A protein surface that mixes greasy patches with charged side chains poses a double problem: a binder must cover the hydrocarbon without stranding the charges away from water. Our example is a largely helical site on a bacterial type II toxin-antitoxin system toxin of the RelE/ParE family.

Target sequence: MSYRIEWLRSAVRELNALPVPVAMRIGEAVGRLAEKPRPSGCKKLTGHKDLWRIRIGNYRVIYFIGDAIKLVRIEKVSDRKDAYR

The binder is an antibody Fv with heavy (HC) and light (LC) chains, each numbered sequentially. Residues without a chain label belong to the target.

Starting design: VH: QVQLTESGPGLVAPSQSLSITCTVSGFLLSAYHIHWVRQPPGKGLEWLVVIILTGNTYYNSALKSRLSISKDNSKSQVFLKMNSLQTDDTAMYYCARILPGGYWGQGTTLTVSS VL: DIELTQSPATLSVTPGDSVSLSCRASQSIDDYLHWYQQKSHESPRLLIKYATTLLSGIPSRFSGSGSGTDFTLSINSVETEDFGMYFCQQFYGTSSTFGGGTKLEIK

Folding the sequences together gives this model.
């Protein structure tokens, strides 16, 4: 069964602030999480319950996985150079 | 199995409006971008619009005043509307999940003729 | 308004020949270029995404190269099923455009 993709409102605003081609490329990568929530190259974040990260070029997507409810929730989209913030 | 299927009116008179429905199966519409592309007979491809997974829309700038796109994720349907049709809007109309996968519908022909 | 110019308009070859098709953008589009094949009465078939990445199920004789403004689709040893139209597409700005196409035909 595919996972449902939800977006936090703040993550949508972050995505929409990016140049359109970048936003679309990130959206394509996020869409694949519906079928494979832990793709090659993903990383579980230390100190956070069920938070994961994928990278797309110079950007990172932070997301929650709820396996029991088949949910992926997109929590943050950020430029890698801005990650320390 | 990923499939996209266009359904439209076939023949429309000039100055009328077009409504085409793209019905998708084999994937969650909420997770992917859907494009509309048209192709006049014997001619190349013309990109029309995309609705991205979050619901944002981006239009061909030359056609933006006549186009609108919307979707219903629960019905797995994407809707294209085009106003003020003219004979040069005659084309095959495709919906597509271009990335990932390169999935296209078989297209639906629109003829604009009096 | 990013224009894509494809050349040549028609390329006549014998099966077994190796060929290159050109797509040139009116401004830099980084790697935001995709290549399609379209046979008569069929929907377009995506071959290559982001200039160089071959889609699953596409034969390895197809390859893409380039970035910025100059892009090439190469077919090593053309097969009879490869004849048809080839289009490039960009989606760098807020809208997308296709090139005018190259017809690959049997000599």
């Amino acid at each position: 069964m595919s996972y449902r993709i939800e977006w936090l409102r703040s993550a949508v605003r972050e995505l929409n602030a990016l140049p359109v081609p970048v936003a679309m490329r990130i959206g394509e990568a996020v869409g694949r999480l519906a079928e494979k929530p832990r793709p090659s190259g993903c990383k579980k974040l230390t100190g956070h319950k069920d938070l994961w990260r994928i990278r797309i070029g110079n950007y990172r997507v932070i997301y929650f996985i709820g396996d029991a409810i088949k949910l992926v929730r997109i929590e943050k989209v950020s430029d890698r150079k801005d990650a320390y913030r | 199995q990923v499939q996209l299927t266009e359904s439209g009116p076939g023949l429309v008179a000039p100055s009328q409006s077009l409504s085409i429905t793209c019905t998708v199966s084999g994937f969650l519409l909420s997770a992917y971008h859907i494009h509309w592309v048209r192709q006049p007979p014997g001619k190349g491809l013309e990109w029309l619009v995309v609705i991205i997974l979050t619901g944002n829309t981006y239009y061909n700038s030359a056609l933006k005043s006549r186009l609108s796109i919307s979707k219903d994720n629960s019905k797995s349907q994407v809707f294209l509307k085009m106003n003020s049709l003219q004979t040069d809007d005659t084309a095959m109309y495709y919906c597509a999940r271009i990335l990932p996968g390169g999935y296209w519908g078989q297209g639906t022909t629109l003829t604009v003729s009096s | 308004d990013i224009e894509l110019t494809q050349s040549p308009a028609t390329l006549s070859v014998t099966p077994g020949d190796s060929v290159s098709l050109s797509c040139r953008a009116s401004q830099s589009i980084d790697d935001y270029l995709h290549w399609y094949q379209q046979k008569s009465h069929e929907s377009p078939r995506l071959l290559i995404k982001y200039a160089t990445t071959l889609l699953s199920g596409i034969p390895s004789r197809f390859s893409g190269s380039g970035s910025g403004t100059d892009f090439t689709l190469s077919i090593n040893s053309v097969e009879t099923e490869d004849f048809g139209m080839y289009f490039c597409q960009q989606f760098y700005g807020t809208s997308s455009t296709f090139g005018g196409g190259t017809k690959l035909e049997i000599k």

All structures and outcomes here are computed predictions, untested by experiment. At the start, the HC loops cover Trp7, Met24 and Gly27, while the LC meets Val20, Pro21 and Arg25. Both chains reach Glu28.

Round 1 changes LC phenylalanine 91 to tryptophan. Versus the running best, here the starting design, the variant is probably a far weaker binder. The phenylalanine, in CDR-L3, rests against Val20 and Met24, a natural hydrophobic pairing. With tryptophan, no reliable bound arrangement emerges, so we can only infer that the double ring is too bulky. Phenylalanine stays.

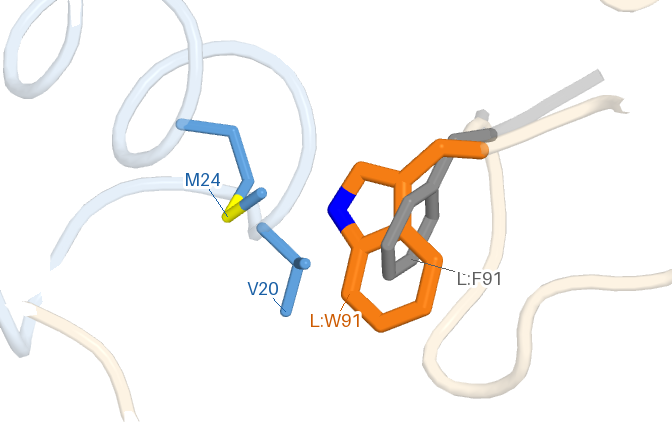
LC phenylalanine 91 to tryptophan near Val20 and Met24, with the old side chain gray, the new one orange and target residues blue. Throughout, dashed lines are the polar contacts of just the one model drawn; the text counts only contacts that most of the models share.

Round 2 changes HC proline 100 to isoleucine. The predicted interaction with the target benefits, and the edit is carried forward. Proline in this CDR-H3 position lies against Arg32. Isoleucine also reaches Glu28, and elsewhere HC Leu53 picks up Val30. Charged side chains have hydrocarbon stems that isoleucine can lean on, but removing proline also frees the backbone, which may matter more.

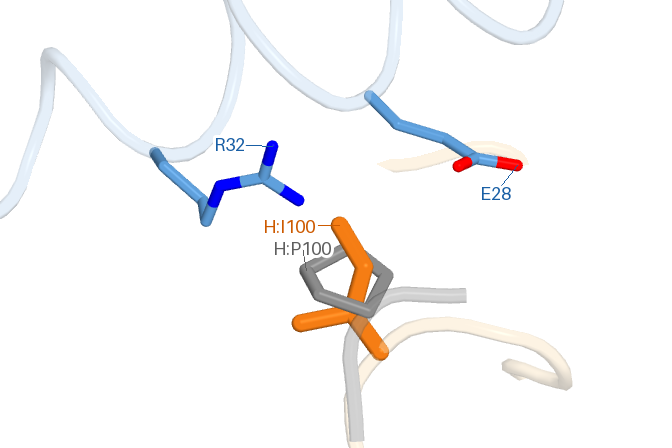
HC proline 100 to isoleucine, with Glu28 and Arg32.

Round 3 changes LC tyrosine 32 to glutamate. Predicted binding is much lower, so tyrosine is retained. Its ring, in CDR-L1, lies against Pro21 and Arg25. Glutamate trades that packing for a salt bridge to Arg25. The arginine already has a partner in LC Asp31, and a second acid probably repays neither the lost ring nor the cost of shedding water.

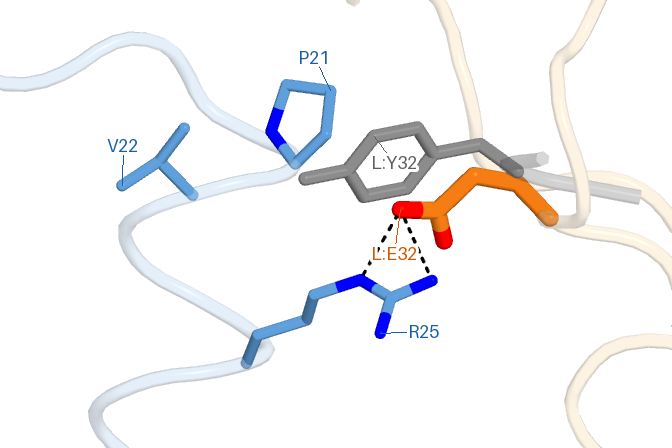
LC tyrosine 32 to glutamate, with Pro21, Val22 and Arg25.

Round 4 changes HC leucine 53 to phenylalanine. Against the running best, this variant is expected to bind far more weakly. The leucine, in CDR-H2, nestles against Trp7, Gly27 and Val30, whereas the variant cannot be placed on the target with confidence. Glycine lets a neighbor come close to the helix, and the space may suit a branched chain but not a rigid ring. Leucine stays.

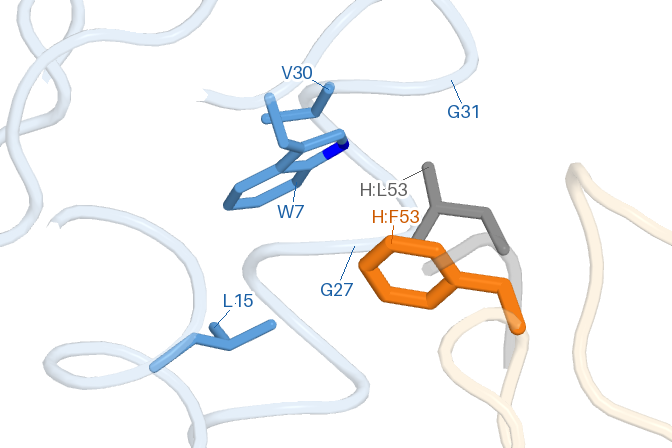
HC leucine 53 to phenylalanine, with Trp7, Leu15, Gly27, Val30 and Gly31.

Round 5 changes HC tyrosine 32 to histidine. The modelled interaction benefits, and this becomes the running best. By now the CDR-H1 tyrosine only grazes Glu35, and histidine makes no consistent target contact in this round. HC Thr54 regains a contact with Val12, but that also happens in round 3, so the contacts do not explain the gain.

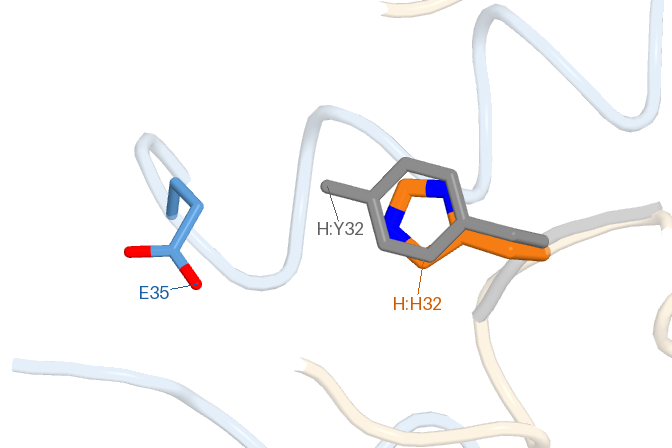
HC tyrosine 32 to histidine, with Glu35.

Round 6 changes HC threonine 54 to isoleucine together with HC leucine 99 to valine. Computed binding is higher, and both edits are kept. In CDR-H2, threonine touches Trp7 and Val12, while isoleucine touches Trp7 and Leu15. In CDR-H3, valine keeps leucine's contact with Glu28. Elsewhere, HC Leu28 settles against Ser2 and HC His33 against Glu28. Replacing a hydroxyl with hydrocarbon suits a greasy patch, but neither edit is tested alone, so the credit belongs to the pair.

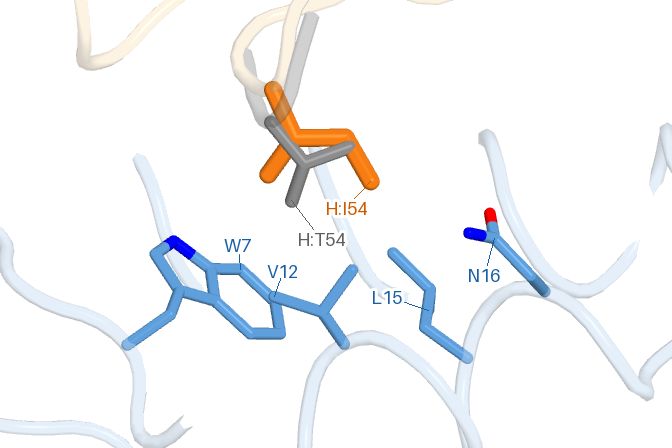
HC threonine 54 to isoleucine, with Trp7, Val12, Leu15 and Asn16.

Round 7 changes LC tyrosine 32 to aspartate. The variant is probably a weaker binder than the running best and is dropped. Where tyrosine covers Pro21 and Arg25, the short aspartate merely brushes Pro21. HC Ala31 gains a contact with Gly31, but HC His33 loses its packing on Glu28 and HC Val50 its packing on Met24. Both acids fare worse here, suggesting that the position prefers a broad, uncharged side chain.

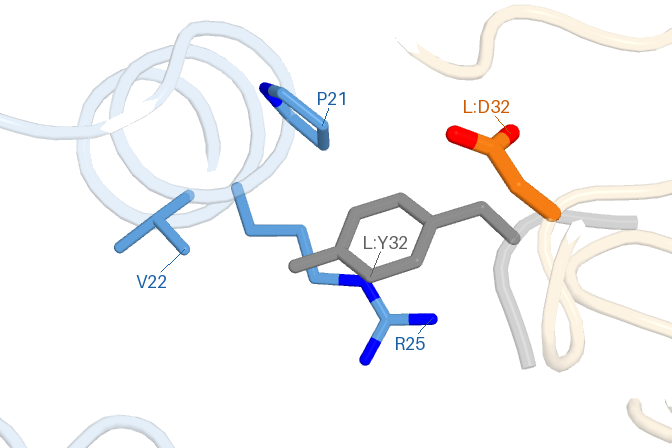
LC tyrosine 32 to aspartate, with Pro21, Val22 and Arg25.

Round 8 changes LC tyrosine 92 to leucine. The predicted interaction is essentially unaffected, and tyrosine remains. This CDR-L3 tyrosine only skims Pro21, whereas leucine sits properly against it. Leucine and proline are chemically well matched, but a new contact need not bring a net gain.

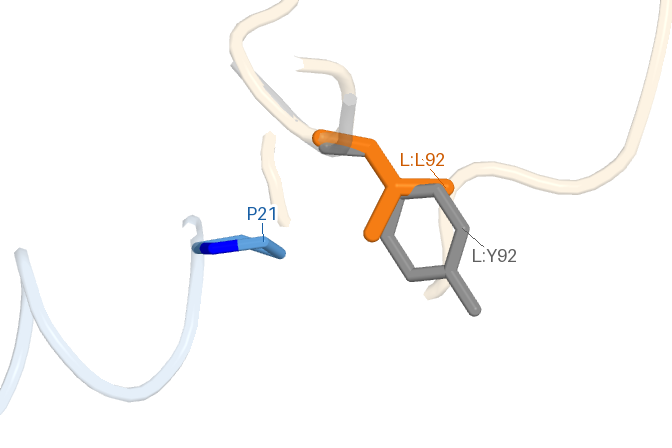
LC tyrosine 92 to leucine, with Pro21.

Round 9 changes LC tyrosine 50 to isoleucine together with LC threonine 94 to methionine. Modelled binding is much lower, and neither edit is kept. The tyrosine, in CDR-L2, lies along Arg25 and hydrogen-bonds to Glu28, while the threonine, in CDR-L3, touches Val20. The variant yields no dependable complex. Isoleucine cannot make that hydrogen bond, and the longer methionine may crowd its surroundings. Either edit, or both, could be responsible.

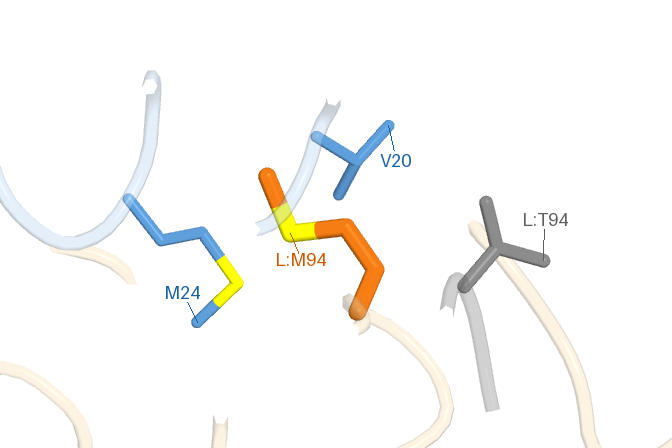
LC threonine 94 to methionine, with the variant laid onto the earlier design's pose near Val20 and Met24.

Round 10 changes LC phenylalanine 91 to serine. Versus the running best, the variant is probably an equally good binder, and it is not adopted. Phenylalanine now rests on Met24, while serine gives that up and just grazes Pro21. The ring appears dispensable, perhaps because the HC also covers Met24.

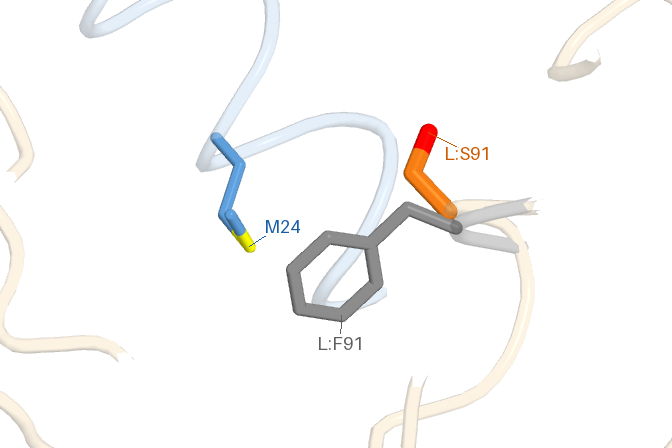
LC phenylalanine 91 to serine, with Met24.

Round 11 changes LC phenylalanine 91 to tyrosine. The computed interaction is about the same, so phenylalanine stays. Either ring lies against Met24. There seems to be room for the added hydroxyl, but no reward for it.

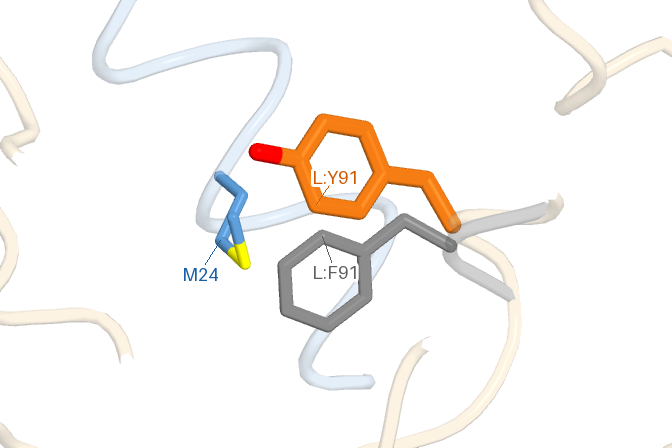
LC phenylalanine 91 to tyrosine, with Met24.

Round 12 changes HC valine 99 to tyrosine. Predicted binding is steady, and valine is retained. Both residues lean on Glu28. Since a large aromatic does about as well as a small branched chain, this position probably has space to spare.

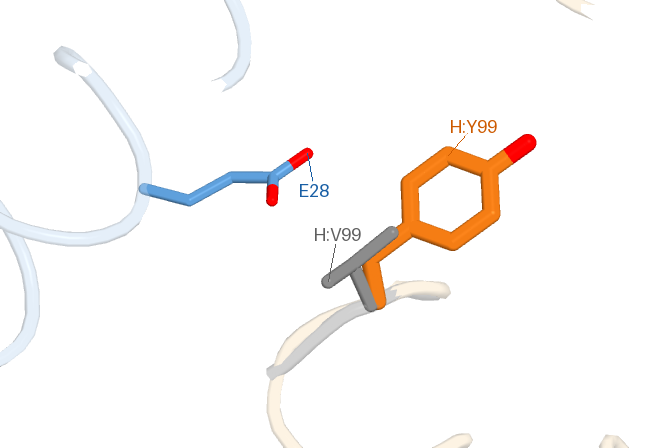
HC valine 99 to tyrosine, with Glu28.

Round 13 changes HC isoleucine 100 to serine. The variant is expected to bind about as well as the running best, which keeps isoleucine. Serine gives up the packing on Glu28 and Arg32, leaving only a faint touch on Glu28. This sharpens our reading of round 2: that gain may owe more to removing proline than to adding hydrocarbon.

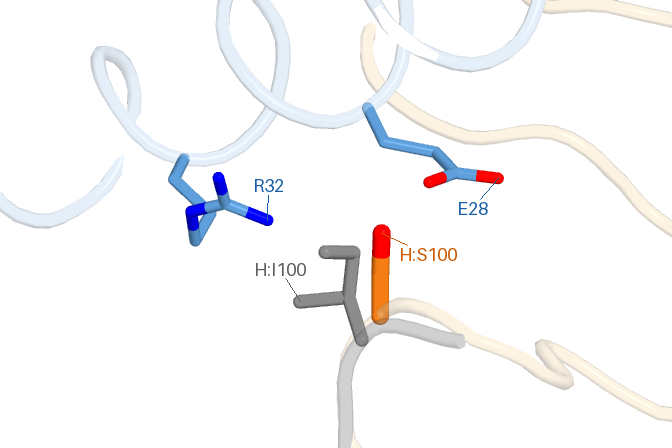
HC isoleucine 100 to serine, with Glu28 and Arg32.

Round 14 changes LC aspartate 31 to glutamate. The modelled interaction is largely unaffected, and aspartate stays. Both acids form a salt bridge from CDR-L1 to Arg25, whose flexibility probably accommodates either length. LC Tyr32 loses its packing on Arg25 without evident cost, so that contact alone is unlikely to explain rounds 3 and 7.

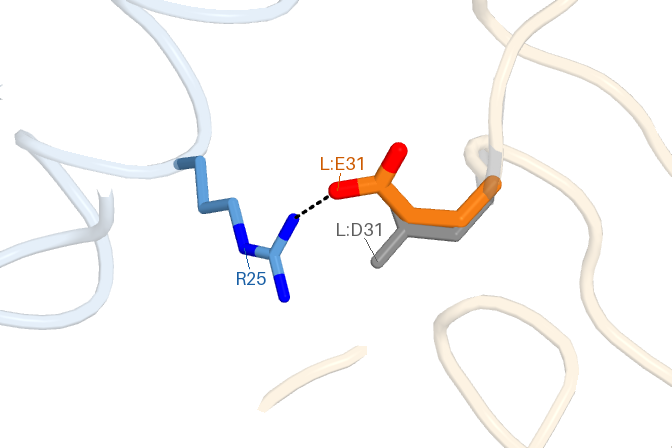
LC aspartate 31 to glutamate, with Arg25.

Round 15 changes HC leucine 28 to phenylalanine. Computed binding holds steady, and the edit is not kept. From CDR-H1, leucine touches Ser2, and phenylalanine extends the contact to Tyr3 and Arg4. Extra coverage near the target's N-terminus may be too exposed to count for much.

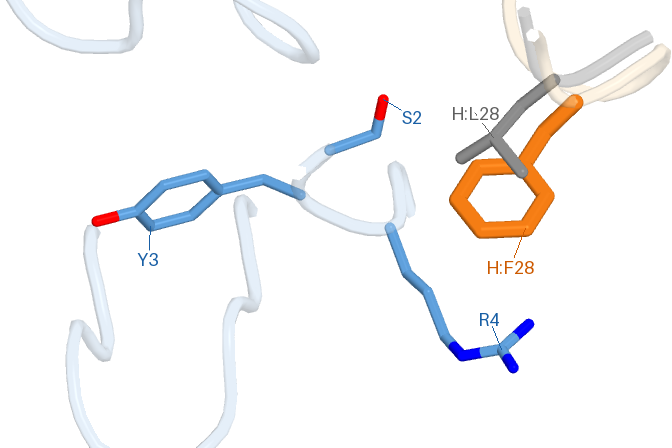
HC leucine 28 to phenylalanine, with Ser2, Tyr3 and Arg4.

Round 16 changes LC phenylalanine 91 to isoleucine. The variant is probably about as good a binder as the running best, so phenylalanine remains. Like serine, isoleucine leaves Met24 and only brushes Pro21. The position seems to impose a size limit more than a particular chemistry, although tryptophan is tested only in the starting design.

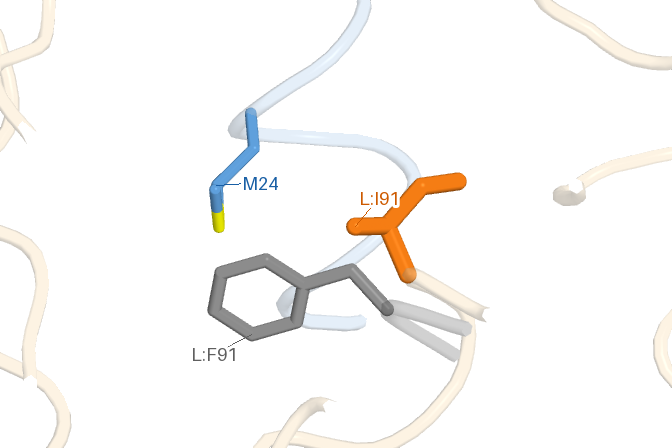
LC phenylalanine 91 to isoleucine, with Met24.

Round 17 changes LC glycine 93 to arginine. The predicted interaction is little changed, and glycine stays. Both residues make only glancing contact with Val20 and Pro21 from CDR-L3. Those residues offer no partner for a positive charge, and the arginine presumably remains in water.

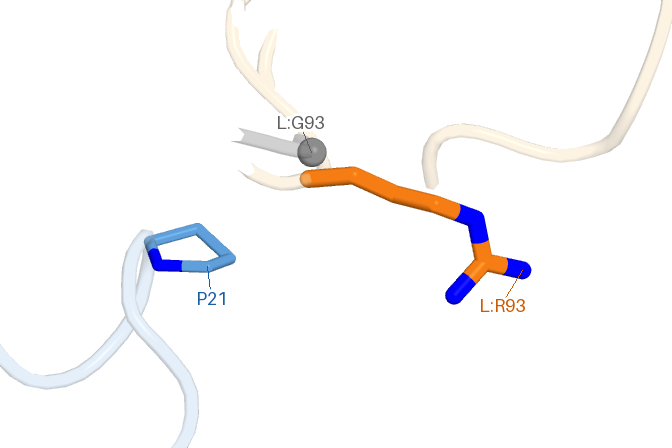
LC glycine 93 to arginine, with Pro21.

The overall best is the design from round 6, predicted to bind far better than the start, with a confidently modelled interface. It carries HC proline 100 to isoleucine, tyrosine 32 to histidine, threonine 54 to isoleucine and leucine 99 to valine. In its final model, HC His32 rests against Gly31.

Final design: VH: QVQLTESGPGLVAPSQSLSITCTVSGFLLSAHHIHWVRQPPGKGLEWLVVIILIGNTYYNSALKSRLSISKDNSKSQVFLKMNSLQTDDTAMYYCARIVIGGYWGQGTTLTVSS VL: DIELTQSPATLSVTPGDSVSLSCRASQSIDDYLHWYQQKSHESPRLLIKYATTLLSGIPSRFSGSGSGTDFTLSINSVETEDFGMYFCQQFYGTSSTFGGGTKLEIK

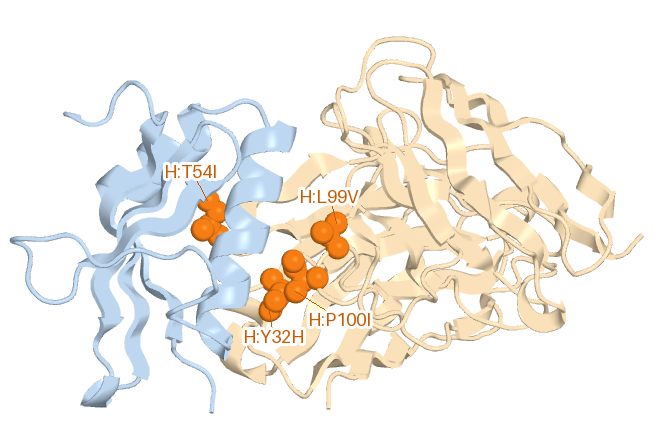
The whole final complex, with the target pale blue, the binder pale orange and side chains that differ from the start as orange spheres.

What does this target want? The predictions favor aliphatic side chains over the patch formed by Trp7, Leu15, Gly27 and Val30: leucine at HC 53 and isoleucine at HC 54, the latter supported only alongside valine at HC 99. They also favor histidine over tyrosine at HC 32, and a residue other than proline at HC 100, where isoleucine and serine both serve.

Across Pro21, Arg25 and Glu28, the models support tyrosine at LC 32 and an acid of either length at LC 31. LC Tyr50 and Thr94 are best kept until tested separately. HC His33 hydrogen-bonds to the Met24 backbone, HC Val50 and Ile52 cover Met24, HC Asn56 hydrogen-bonds to Asn16, and HC Tyr58 covers Val20, though no edit probes these positions.

HC 28 and 99 and LC 92 and 93 tolerate the edits tried without predicted gain, and LC 91 accepts serine, isoleucine or tyrosine. The predictions argue against tryptophan at LC 91, phenylalanine at HC 53, and an acid at LC 32, even one that forms a salt bridge.